Nanobody variants against a PLAT domain-containing protein

The target is a PLAT domain-containing protein from the mimosoid clade, possibly a single domain of it.

Target sequence: MQQNQCQYLVRVQTGDRSSAGTDSKISLKLFNTLSGESLTVKNLEDWGIMAPGHNYFERGNLDVFSRSSPCIDVCAMTVTSDNTGYKPGWFLDFVEVTISGSISKKISFPVNRWLDSKSGLTVTVDLCSWRGILNPALFSV

Starting nanobody, numbered sequentially along the chain: QLQLVESGGGLVQAGGSMRLSCAASRNIINYLMGWHRQAPGKQRELVARIYKDDTDYADSVKGRFTISRDNTKNTVYLQMNSLKVEDTAVYYCAAKDQFSNQDYWGQGTQVTVSS

The two are predicted to dock like this:
């Protein structure tokens, strides 16, 4: 129990459009470009908390994932599809991350694009520079 | 590429209201849009951001400021109510292209709140 642990709740919205869903393996990296800290989930479904047998990343789904992991002041993310399965393209609307523990925050990462071989299998949303450096801890305390 | 032009700034008394506009040179429906501000001697800070209907605000302006967009006019607005002297700053419109992570900035518009 040497590391500071936080509860992560990840909500992923697949778009409501034709062929938006995917059976591909989806990975997620959560990170902070200023500190260099990161957390990687190689298969995001390993964090899934939906009912048994649930088909993740189907058209229009809001899928929910949760796990306890070391606390990181997340301001950036990378989502990657391995482009496997039948019709592996995926239209991702957004990813929302809620962190609870010694760090308490909610971050929404708008994406609104295809992840496929034509458009790119990896998307990074880096919001670290859009948060400013006005000492968020001092502002919040 | 994408050009952003702010307007609507000026002088206003504390407690007053002001609306800023940001005209974009092309369709903004797929951009993350935001307002930032920089007060004298301070670092630029995010004030509000909008993507589609998803909005977020700095704690210092929640309940007083509202960001909105009109996609038919390629324009983003910042409605500022209950203005305080500490809201005095140059306000910048910004856009982020989520594919390239490239940021685009306007030239800024001055807002001065007098007591």
């Amino acid at each position: 129990m040497q590391q500071n642990q936080c509860q992560y709740l990840v909500r992923v919205q697949t778009g409501d459009r034709s062929s938006a869903g995917t059976d591909s393996k989806i990975s997620l990296k959560l990170f902070n470009t200023l500190s260099g800290e990161s957390l990687t989930v190689k298969n995001l479904e390993d964090w899934g908390i939906m009912a048994p047998g649930h088909n993740y990343f189907e058209r229009g789904n809001l899928d929910v994932f949760s796990r306890s992991s070391p606390c990181i002041d997340v301001c950036a993310m990378t989502v990657t599809s391995d482009n496997t399965g039948y019709k592996p393209g995926w239209f991702l609307d957004f990813v929302e991350v809620t962190i609870s523990g010694s760090i308490s925050k909610k971050i929404s990462f708008p994406v609104n694009r295809w992840l496929d071989s034509k458009s790119g299998l990896t998307v990074t949303v880096d919001l670290c520079s859009w948060r400013g450096i006005l000492n968020p801890a001092l502002f919040s305390v | 590429q994408l050009q952003l032009v702010e307007s609507g700034g000026g002088l206003v008394q504390a407690g007053g209201s002001m609306r800023l506009s940001c005209a974009a040179s092309r369709n903004i429906i797929n951009y993350l849009m935001g307002w930032h501000r920089q007060a004298p001697g301070k670092q630029r800070e995010l004030v509000a951001r909008i993507y589609k209907d998803d909005t977020d605000y700095a704690d210092s302006v929640k309940g007083r400021f509202t960001i909105s967009r009109d996609n038919t006019k390629n324009t983003v607005y910042l409605q500022m109510n209950s203005l305080k002297v500490e809201d005095t700053a140059v306000y910048y419109c910004a856009a982020k292209d989520q594919f390239s992570n490239q940021d685009y900035w306007g030239q800024g518009t001055q807002v001065t709140v007098s007591s």

Effects on binding are assessed from predicted complexes and their interface scores, so structures and outcomes alike are computed, not measured.

1. What follows from changing D to E at position 54, in the nanobody's CDR2? Result: Predicted binding is weaker, and the starting design remains the baseline. D54 hydrogen-bonds to target S108, whereas the variant cannot be placed reliably on the target. Since the charge is unchanged, the extra length of glutamate may be the problem.

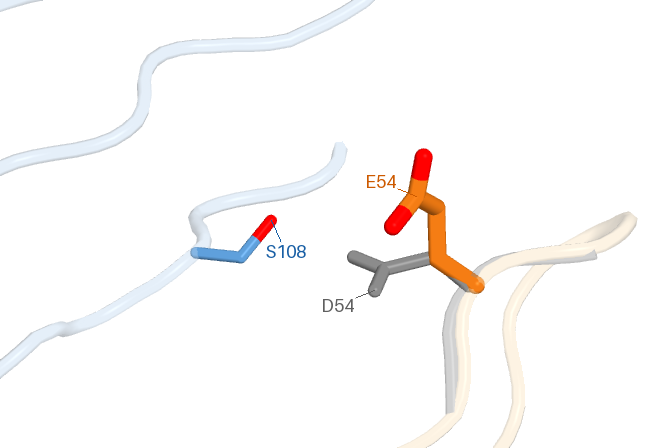
D to E at position 54 near target S108, with the variant overlaid on the earlier pose, the old side chain gray, the new one orange and the target blue. These views use one predicted model apiece and draw its polar contacts as dashes; the text follows the consensus of the predictions, so the two can differ.

2. How does F to W at position 99, in CDR3, compare with the baseline? Result: The two are about level by the score, so F99 stays. Either ring rests against target R113, and nanobody L46 adds a backbone hydrogen bond with target R131. The larger ring seems to offer nothing extra.

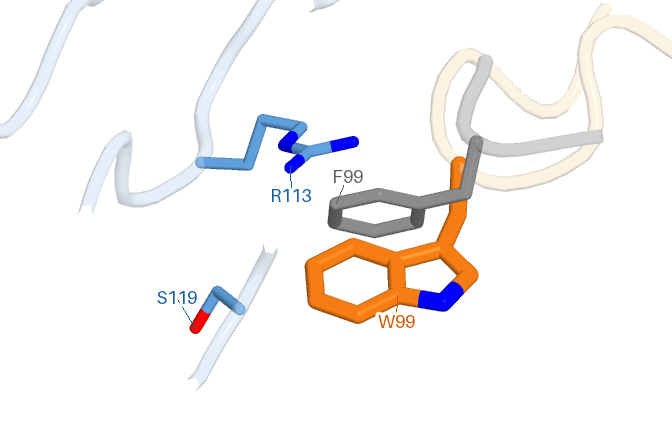
F to W at position 99, with target R113 and S119.

3. What is the effect of Q to A at position 98, also in CDR3? Result: The modelled interface deteriorates, and the mutation is dropped. Q98 only grazes target P110, V111, R113 and T124, yet with alanine the prediction finds no dependable binding arrangement. Such light contacts do not readily explain the loss.

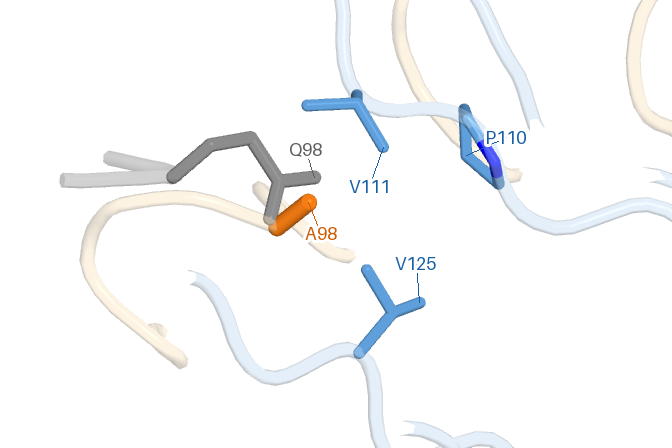
Q to A at position 98, with target P110, V111 and V125.

4. How does the design respond to N to M at position 101, in CDR3? Result: It is predicted to bind more weakly, so N101 is kept. The asparagine hydrogen-bonds to the backbone of target D126, while the variant's placement is uncertain. Methionine has no amide to make that bond, which may account for the difference.

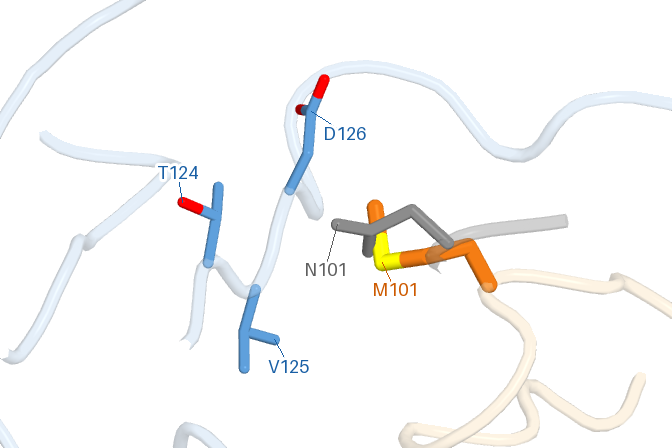
N to M at position 101, with target T124, V125 and D126.

5. Does L to V at position 32, in CDR1, make a difference? Result: Predicted binding is essentially unchanged, and the baseline stands. L32 lies against target W130. In a shifted pose, valine touches both W130 and target P110, and nanobody R49 also reaches W130. Either aliphatic side chain appears adequate beside this ring.

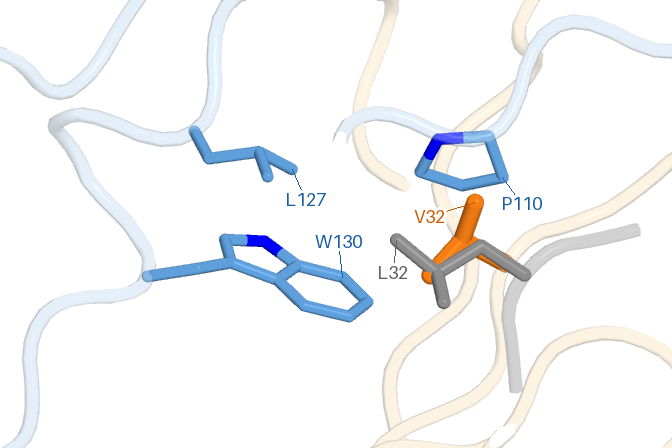
L to V at position 32, with target P110, L127 and W130.

6. What comes of K to R at position 52, in CDR2? Result: The modelled interface holds steady, and K52 is retained. Both residues merely brush target N112, although the pose moves and nanobody L46 gains a backbone hydrogen bond with target R131. Exchanging one long, positive side chain for another probably matters little at so slight a contact.

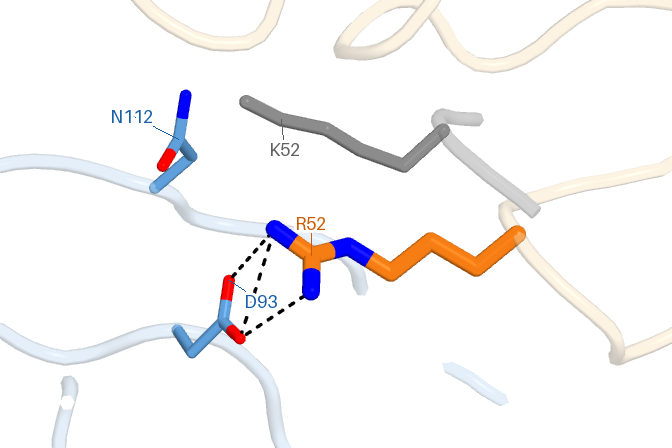
K to R at position 52, with target D93 and N112.

7. How does Q to P at position 98, in CDR3, fare? Result: The variant is predicted to bind more tightly and becomes the baseline. Where glutamine only skimmed the target, proline sits against target V125 and L127, and its backbone hydrogen-bonds to that of target D126. The nanobody shifts, bringing its Y51 onto L127 and its F99 onto V125. In exchange, its K96 loses the D126 hydrogen bond and the L127 contact, and its D103 no longer leans on target W130. Proline's ring may both stiffen the loop and cover hydrophobic surface, in a way that alanine cannot.

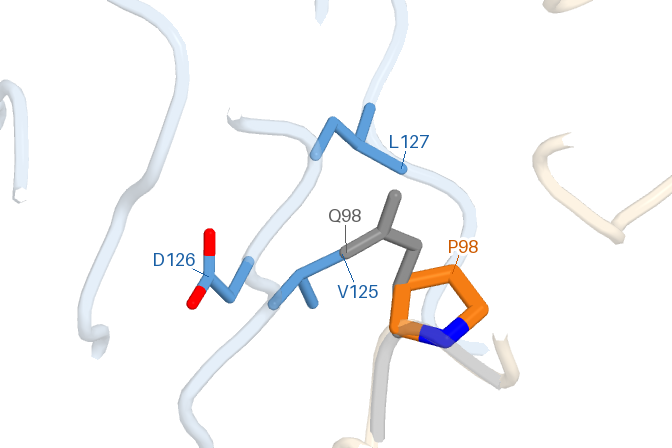
Q to P at position 98, with target V125, D126 and L127 and the old nanobody overlaid on the new pose.

8. With P98 in place, what does F to I at position 99 do? Result: The modelled interface improves greatly, and this mutation is carried forward too. Isoleucine keeps the contacts that phenylalanine makes with target V111, R113 and V125 but gives up target P110. The pose adjusts, and nanobody Y51 gains a hydrogen bond to the backbone of target S108. A compact, branched side chain plausibly fits this patch better than an aromatic ring and lets the rest of the nanobody settle.

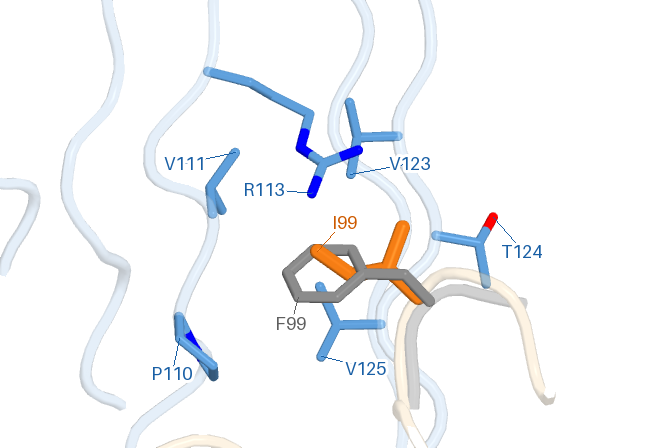
F to I at position 99, with target P110, V111, R113 and V123 to V125.

9. Where does I to W at position 99 leave the design? Result: Predicted binding is far weaker, so I99 stays. Isoleucine nestles against target V111, R113 and V125, but the tryptophan variant yields no trustworthy pose. This agrees with variant 2, where tryptophan merely matches phenylalanine: both rings may be too bulky for the fit that isoleucine achieves.

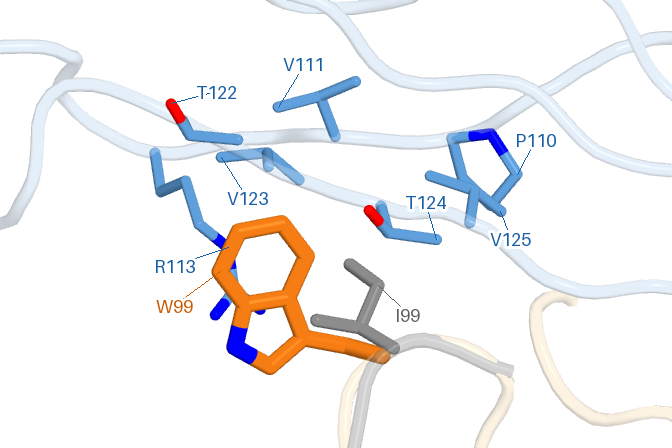
I to W at position 99, overlaid on the earlier pose, with target residues including V111, R113 and V125.

10. What happens with R to T at position 49, in CDR2? Result: The variant is markedly inferior by the score and is set aside. In the baseline, R49 hydrogen-bonds to the backbone of target L127 and S129 and lies along target W130 and R131. Threonine, in a shifted pose, keeps only the W130 contact. Arginine's reach and hydrogen bonds apparently outweigh any repulsion from the nearby positive charge of R131.

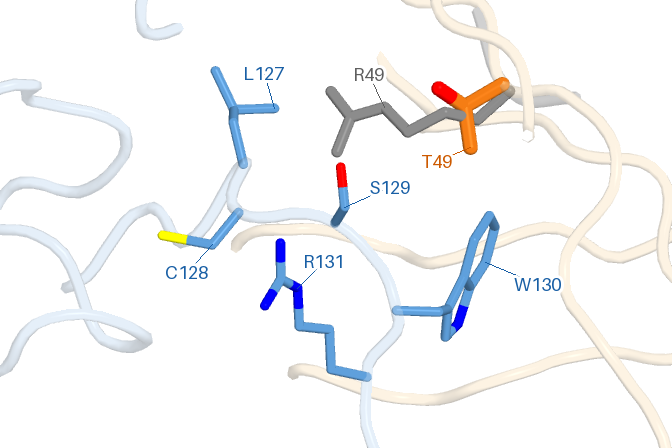
R to T at position 49, with target L127 through R131.

11. How does I to E at position 99 affect the complex? Result: The modelled interface deteriorates sharply, and the baseline is unchanged. With glutamate, no reliable pose replaces the one in which I99 meets target V111, R113 and V125. Although an acid could in principle pair with R113, burying its charge against the valines is probably too costly.

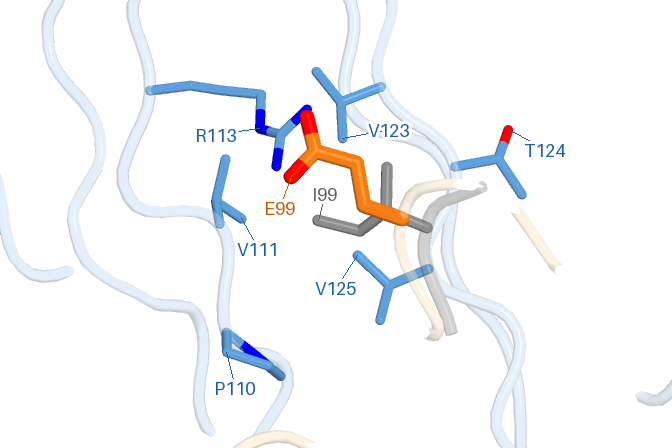
I to E at position 99, overlaid on the earlier pose, with target residues including V111, R113 and V125.

12. Does N to D at position 30, in CDR1, alter predicted binding? Result: It stays about the same, and N30 is kept. Both side chains contact target P110, and aspartate adds a hydrogen bond to target N112. That bond may do little more than replace one with water.

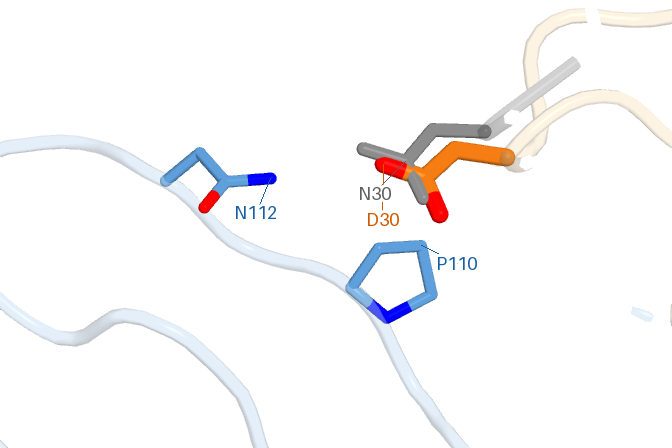
N to D at position 30, with target P110 and N112.

13. What does Y to Q at position 57, in CDR2, bring? Result: The variant is comparable by the score and is not adopted. Y57 has no consistent contact with the target. Glutamine just reaches target L134, which nanobody L46 also meets as the pose shifts. Position 57 seems too peripheral to count for much.

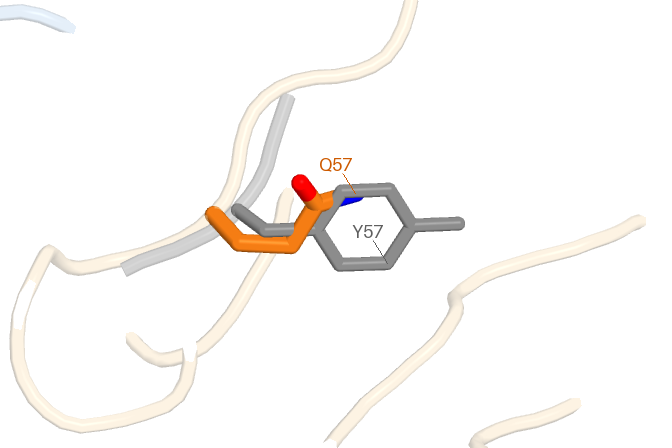
Y to Q at position 57, with no target residue near enough to draw.

14. What is the outcome of A to R at position 95, in CDR3? Result: Predicted binding is stronger, making this variant the baseline. Alanine and arginine alike have only a glancing contact with target W130. The gains lie elsewhere: nanobody K52 meets target S108, nanobody D56 meets target R131, and nanobody I99 extends to target V123. The effect may be indirect, as the contacts at position 95 do not explain it.

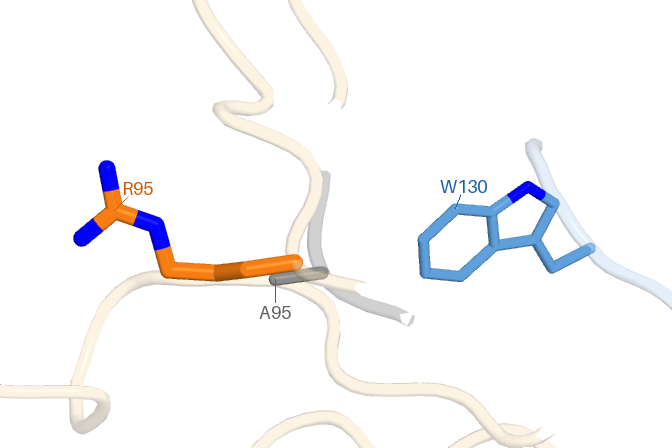
A to R at position 95, with target W130.

15. How does Y to L at position 51, in CDR2, turn out? Result: The nanobody is predicted to bind much more weakly, so Y51 remains. Tyrosine rests on target L127 and hydrogen-bonds to the backbone of target S108. Leucine touches target P110 and L127 but cannot form that bond. Nanobody L32 also loses its contact with L127, while target R131 loses its salt bridge to nanobody D54 and its close contact with nanobody D56. The tyrosine's ring and hydroxyl likely help hold these neighbors in position.

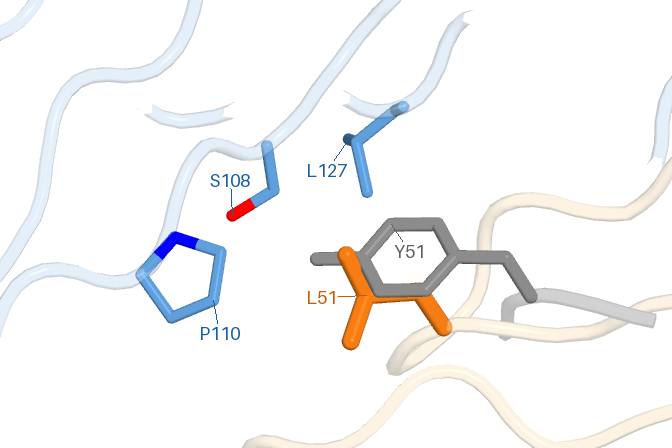
Y to L at position 51, with target S108, P110 and L127.

The best design overall is variant 14, which combines A to R at position 95, Q to P at position 98 and F to I at position 99. Its predicted binding is far stronger than that of the start, and its interface is modelled with confidence.

Final sequence: QLQLVESGGGLVQAGGSMRLSCAASRNIINYLMGWHRQAPGKQRELVARIYKDDTDYADSVKGRFTISRDNTKNTVYLQMNSLKVEDTAVYYCARKDPISNQDYWGQGTQVTVSS

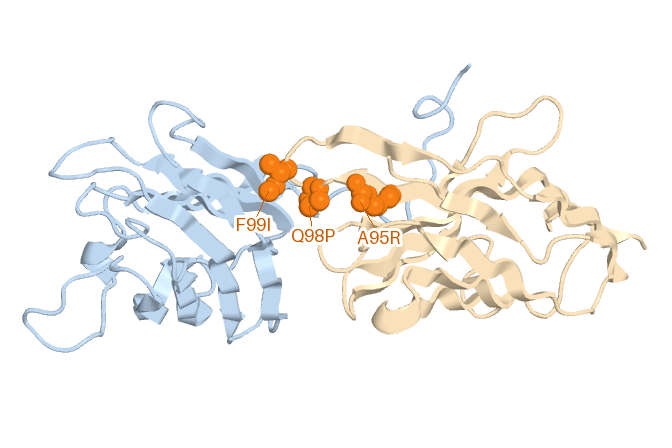
The whole final complex, with the target pale blue, the nanobody pale orange and the side chains that differ from the start as orange spheres.

What does this target want from a binder? In CDR3, the predictions favor proline at position 98, lying over target V125 and L127, and a compact, branched hydrophobic residue, isoleucine, at 99, against target R113, V123 and V125. They also favor arginine at 95, for reasons that remain unclear. In CDR2, they favor long side chains that both cover surface and hydrogen-bond to the target's backbone: R49 to target L127 and S129, and Y51 to target S108. Nanobody D54 pairs with target R131, while nanobody L32, H36, L46, A94 and K96 help surround target W130.

The predictions disfavor aromatic rings or glutamate at 99, threonine at 49 and leucine at 51. In the starting design, they also count against glutamate at 54, alanine at 98 and methionine at 101. The mutations tried at 30, 32, 52 and 57 make little predicted difference, so these positions appear to leave more freedom.